Interviewer: What is the target?

Designer: A bacterial phasin domain-containing protein. A nanobody is modelled against a helical surface that mixes charged and hydrophobic side chains. Every structure and effect here is a prediction, with no binding measurements behind it.

Interviewer: The target sequence is MYTEFFKTFSDQTEKNFEPYIKFNKLVTKNVEVLTELQLNAIRTYSDLGLAQMKAASEIKDVTSLTSFNSQQLGVLNKLSQQMMDDSKKLQNIAKEFKDDVEKLASENLKTVTPA

The starting nanobody is QVQLQESGGGLVQAGGSLRLSCAASGNSSNIYLMGWYRQAPGKERELVASIRALGRTDYADSVKGRFTISRDNAKNTVYLQMNSLKPEDTAVYYCAAMDFYYYSSDPGNPGAYAYWGQGTQVTVSS

Here is the predicted structure of the unmutated complex.
């Protein structure tokens, strides 16, 4: 008698928490993807910055200064492109997260009618 | 551009083992996930296993406990250790990679993979 009651209560409680567990898993996956993107970006921007510092440290005459200055438009274009690429990656990651949350919310509406 | 090169396929008797390798070359810094797909004659391509850059893995139910995917980040290489092979594992195995531009939360979505290898034949005789 008590065993059957506790089992019924436990089963209902697990069904009520399942959507929150699934949501936490989606958030964790999204944080994992964002962490990997952030590590990629840190490496890329650090490499660009170190290359600029090395180029600047090699300026020793008018010829090398002129060469350094003439490369700056190319550096700005590369930085701009990298920032655009990172924005596109973030937009896609955000879209996938939004789609996953909407799918989870839709599944829960079929199971539990909201008040 | 990323190029994927598979190796390690071949003929093996049922119950045997093979180890597939997939080396990524080129601009691989944007690779989020690498995986193995297989396609048997007359069947659709299906996910076998996948591994994310931070090490999280996913497996098809049909291969759980028999196949192991691993990744060597220093070599940009992914391995598929296939144990206890069965005749139904006979297929062309493809290495695939998903990048952040085409990121999908579903590693089983072949349309989300930007890069594919040429495939390597695995034949399991009875």
């Amino acid at each position: 008698m008590y065993t059957e009651f506790f089992k019924t209560f436990s089963d209902q409680t697990e069904k009520n928490f399942e959507p929150y567990i699934k949501f936490n898993k989606l958030v964790t996956k999204n944080v994992e993807v964002l962490t990997e993107l952030q590590l990629n970006a840190i490496r890329t921007y650090s490499d660009l910055g170190l290359a600029q510092m090395k180029a600047a440290s090699e300026i020793k005459d008018v010829t090398s200064l002129t060469s350094f200055n003439s490369q700056q438009l190319g550096v700005l274009n590369k930085l701009s492109q990298q920032m655009m690429d990172d924005s596109k990656k973030l937009q896609n990651i955000a879209k996938e997260f939004k789609d996953d949350v909407e799918k989870l919310a839709s599944e829960n509406l079929k199971t539990v009618t909201p008040a | 551009q990323v190029q994927l090169q598979e190796s390690g396929g071949g003929l093996v008797q049922a119950g045997g083992s093979l180890r597939l390798s997939c080396a990524a070359s080129g601009n691989s810094s944007n690779i989020y996930l690498m995986g193995w797909y297989r396609q048997a004659p007359g069947k659709e391509r299906e996910l076998v296993a996948s591994i994310r850059a931070l090490g999280r893995t996913d497996y098809a139910d049909s291969v759980k406990g028999r196949f192991t995917i691993s990744r060597d980040n220093a070599k940009n290489t992914v391995y598929l250790q296939m144990n206890s092979l069965k005749p139904e594992d006979t297929a062309v195995y493809y290495c695939a990679a998903m990048d952040f531009y085409y990121y999908s939360s579903d590693p089983g979505n072949p349309g989300a993979y930007a890069y594919w290898g040429q495939g390597t034949q695995v034949t399991v005789s009875s």

Numbering runs sequentially along each chain. What does the first trial, L54F/R56G/Y103F, change?

Designer: The binder's L54 rests against the target's E36, and R56 forms a salt bridge with E32, both from CDR2. In CDR3, Y103 contacts the target's V33, I93 and E96. The variant is far inferior by the score, with no reliable pose. Losing the salt bridge may contribute, but the substitutions cannot be separated.

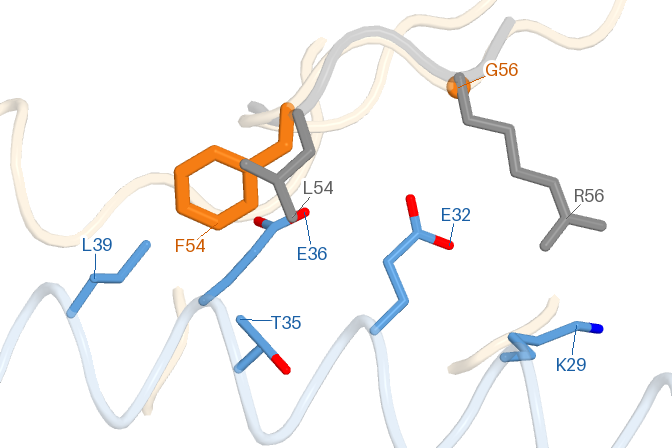
L54F/R56G overlaid on the starting pose near E32 and E36, with old side chains gray, new ones orange and target residues blue. Each close-up shows one of several predicted models, with close polar atoms joined by dashes; the discussion ignores those that don't recur across predictions.

Interviewer: What about Y101N/Y103K/S105V?

Designer: In CDR3, Y101 touches the target's D85 and K89, Y103 covers V33 and I93, and S105 hydrogen-bonds to D100. This is far inferior to the incumbent, the best design so far, and has no convincing placement. Removing two aromatic rings and the serine hydroxyl probably costs too much.

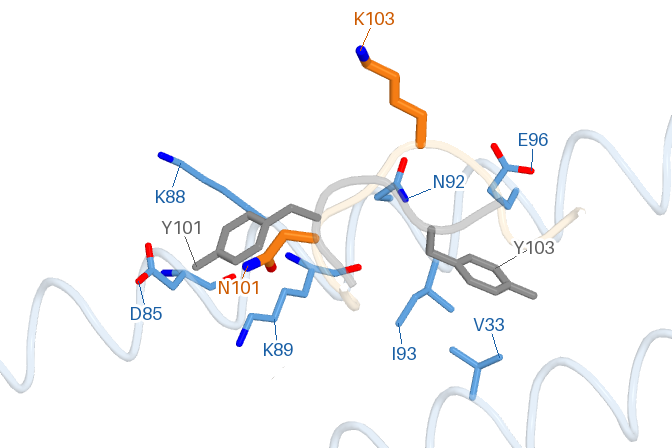
Y101N/Y103K overlaid on the starting pose near V33, D85, K89 and I93.

Interviewer: And R52T/Y102T/S105T?

Designer: R52 only grazes the target's E32 and E36, and Y102 its N92, while S105 bonds to K29 and D100. By the score, this is superior and becomes the incumbent. T52 and the backbone of the binder's A53 now hydrogen-bond to E36, and T105 adds packing against D100, although Y101 loses D85. Shorter side chains may allow a closer fit.

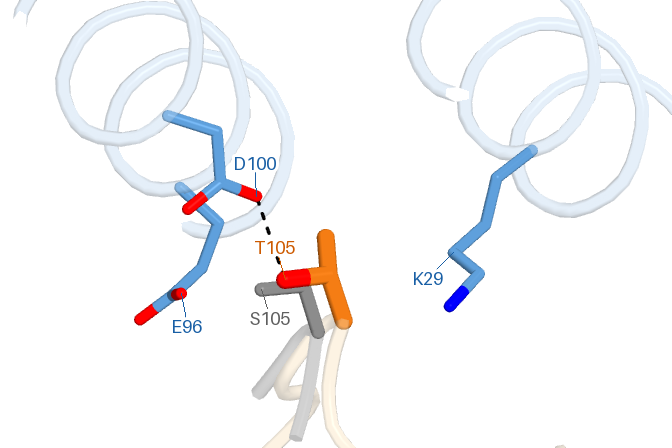
S105T beside the target's K29, E96 and D100.

Interviewer: What happens with T52R alone?

Designer: It removes threonine's hydrogen bond to the target's E36. The reversal is far inferior, and the pose becomes uncertain. Despite the acids nearby, a compact hydrogen-bonding group seems preferable here, although the starting design does accommodate arginine.

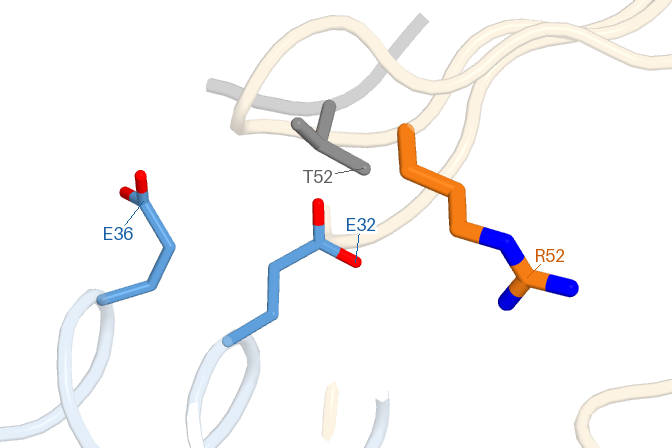
T52R near the target's E32 and E36.

Interviewer: How does S29H/R56N/Y103E fare?

Designer: In CDR1, S29 bonds through its backbone to the target's N40. R56 pairs with E32, and Y103 lies across V33, I93 and E96. The score makes this far inferior, with no dependable pose. Glutamate may suit neither the hydrophobic patch nor E96, though all three substitutions are suspects.

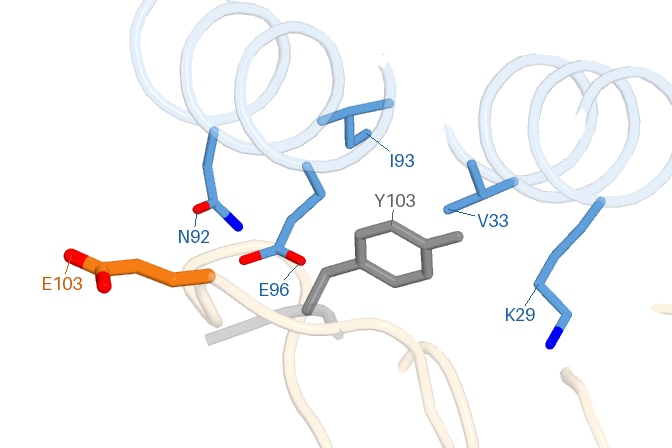
Y103E overlaid on the incumbent's pose near V33, I93 and E96.

Interviewer: And A53Y/R56L/F100L?

Designer: A53's backbone bonds to the target's E36, R56 pairs with E32, and F100 in CDR3 nestles among V33, E36, L37, N40 and K89. The result is far inferior, its placement unresolved. Leucine may underfill the phenylalanine's space, or the CDR2 changes may disturb the fit.

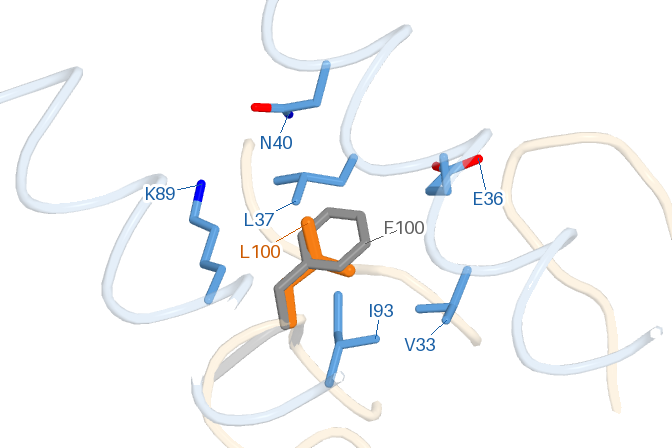
F100L among the target's V33, L37, N40 and K89.

Interviewer: What of S29D/Y32H/Y101R?

Designer: S29 bonds to the target's N40, Y32 in CDR1 leans on V33 and E36, and Y101 meets K89 and N92. This is inferior by the score. H32 gains a hydrogen bond to E36, but the backbone bonds to N40 from position 29 and to N92 from 101 disappear, as does F100's contact with L37. Several small losses probably outweigh the gain.

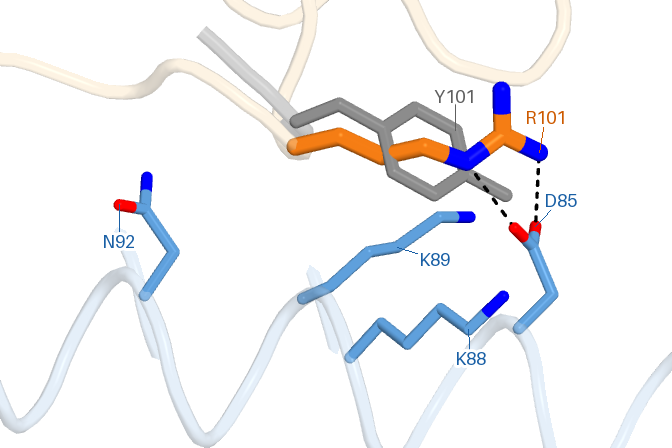
Y101R near the target's D85, K88, K89 and N92.

Interviewer: And N30Q/A53Y/F100Y?

Designer: N30 in CDR1 hydrogen-bonds to the target's K89, A53 bonds to E36, and F100 sits against V33 and L37. The combination proves far inferior, without a trustworthy pose. A53Y now appears in two such variants, hinting that a ring crowds that position.

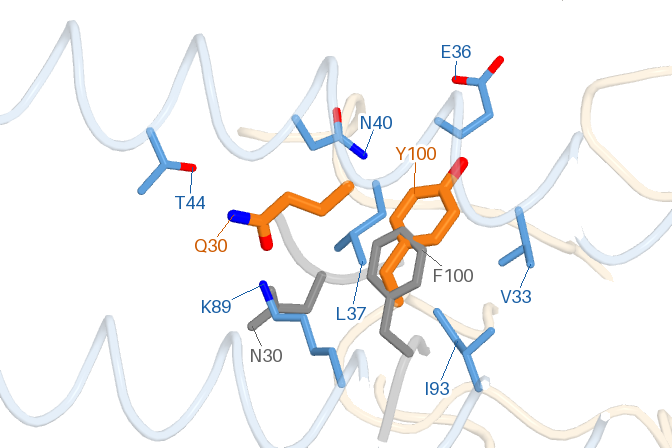
F100Y/N30Q near the target's V33, L37, N40 and K89.

Interviewer: What does L54E do?

Designer: L54 lies against the target's T35 and E36, with a backbone bond to E36. This one substitution is far inferior by the score, leaving no settled pose. It probably trades useful packing for repulsion from E32 and E36.

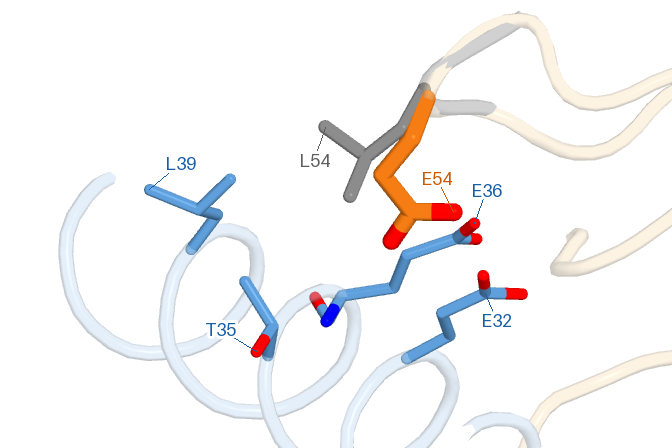
L54E overlaid on the incumbent's pose near E32, T35, E36 and L39.

Interviewer: How about T52I/Y101P/T102Y?

Designer: T52 bonds to the target's E36, Y101 contacts K89 and N92, and T102 merely brushes N92. The variant ranks as far inferior and cannot be placed reliably. Isoleucine lacks the hydroxyl, and proline may distort CDR3; either could explain it.

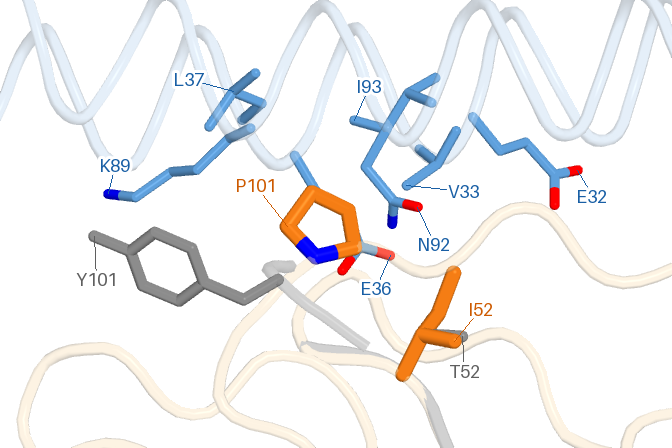
Y101P/T52I overlaid on the incumbent's pose near E36, K89 and N92.

Interviewer: And S104R?

Designer: S104 in CDR3 scarcely reaches the target's E96. Arginine is superior by the score and is carried forward. It packs against E96, forms a salt bridge with it and hydrogen-bonds to N92. Its reach and charge apparently outweigh a few contacts lost by the binder's L54 and T105.

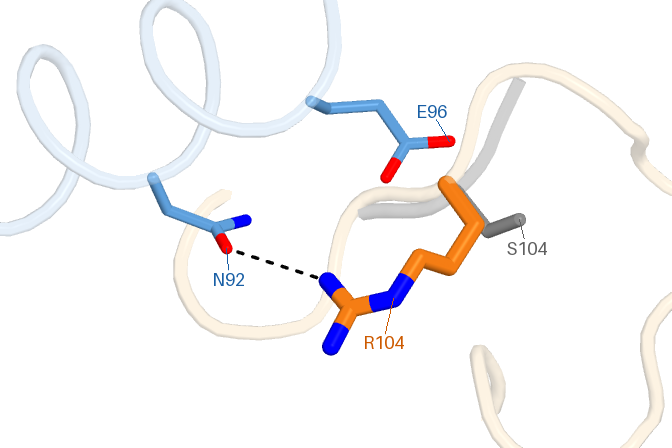
S104R beside the target's N92 and E96.

Interviewer: What about F100Y by itself?

Designer: F100 touches the target's V33, E36, L37, N40 and K89. Tyrosine is about level with the incumbent, so phenylalanine stays. It keeps V33, L37 and K89 but exchanges packing on E36 and N40 for a hydrogen bond to E36's backbone, seemingly an even trade.

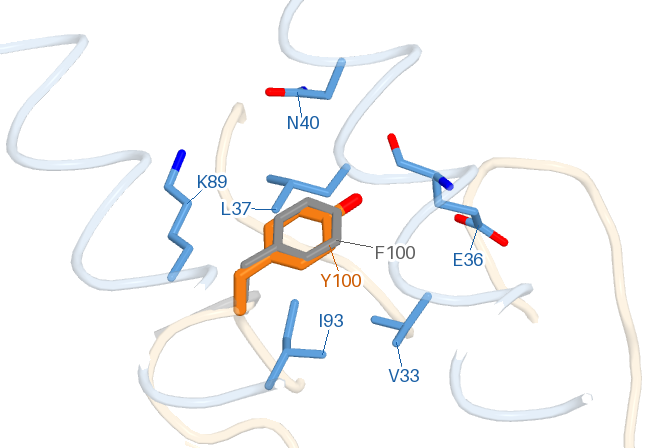
F100Y among the target's V33, E36, L37 and K89.

Interviewer: And L54I/F100Y/R104K?

Designer: L54 contacts the target's E36 and L39, F100 sits against V33 and L37, and R104 engages N92 and E96. The score rates this inferior. I54 retains its partners, and K104 keeps the salt bridge but loses N92, while R56 stops packing against E32. Since F100Y alone is neutral, the other two substitutions are likelier causes.

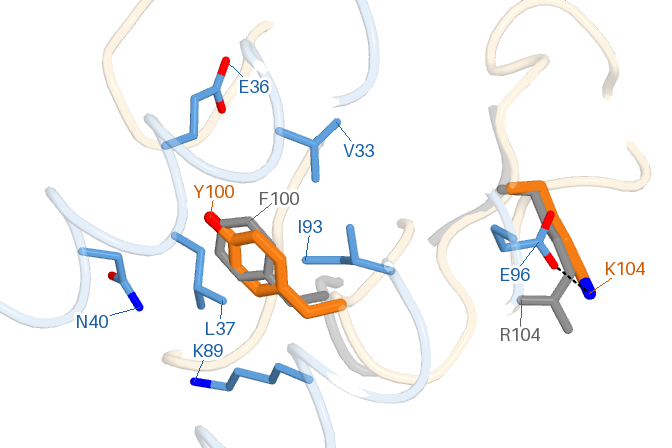
F100Y/R104K near the target's V33, L37, K89 and E96.

Interviewer: What does N30D/A53Q/Y101F bring?

Designer: N30 bonds to the target's K89, A53's backbone to E36, and Y101 rests on K88 and K89. Superior by the score, this becomes the incumbent. D30 forms a salt bridge with K89, Q53 preserves the backbone bond, and F101 adds packing against D85. Charge pairing and extra contact plausibly help, but no substitution is isolated.

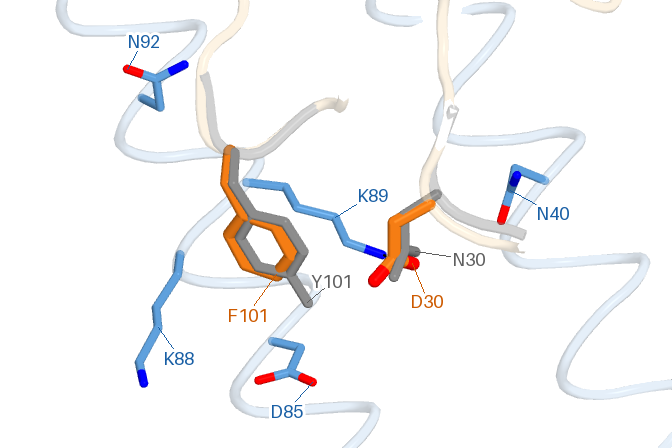
Y101F/N30D near the target's D85, K88 and K89.

Interviewer: And S29L?

Designer: S29 makes its backbone bond to the target's N40. Leucine is far inferior, with no credible pose. A backbone bond alone does not explain that; the larger side chain may crowd the site or reshape CDR1.

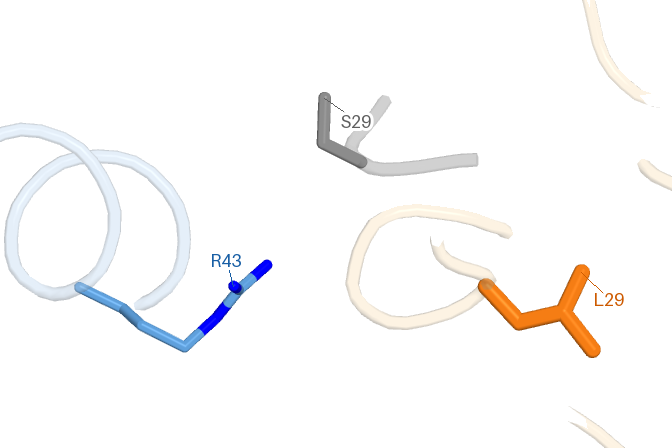
S29L overlaid on the incumbent's pose near the target's R43.

Interviewer: Which design is best overall?

Designer: The one carrying N30D/R52T/A53Q/Y101F/Y102T/S104R/S105T. It is far superior to the start by the score, with a confidently predicted interface.

Its sequence is QVQLQESGGGLVQAGGSLRLSCAASGNSSDIYLMGWYRQAPGKERELVASITQLGRTDYADSVKGRFTISRDNAKNTVYLQMNSLKPEDTAVYYCAAMDFFTYRTDPGNPGAYAYWGQGTQVTVSS

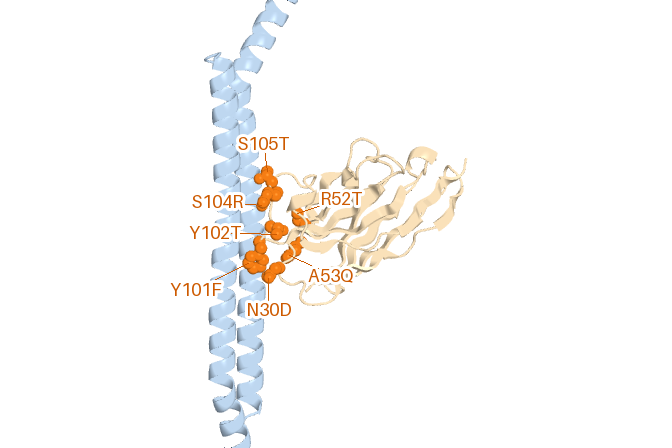
The final complex, with the target pale blue, the binder pale orange and changed side chains as orange spheres.

Interviewer: What does this target want from a binder?

Designer: The predictions favor aromatic rings at binder positions 100 and 103, covering the target's V33, L37 and I93, and another at 101 against K88 and K89. Around the target's E36, they favor threonine at 52 and leucine at 54, with Y32 and R56 retained nearby. Arginine at 104 suits the target's E96 and N92. With less direct evidence, aspartate at 30 suits K89, and threonine at 105 suits D100.

They disfavor leucine in place of the small S29, arginine at 52 and glutamate at 54. A ring at 53 and replacements for Y103 also look risky, though those appear only alongside other substitutions.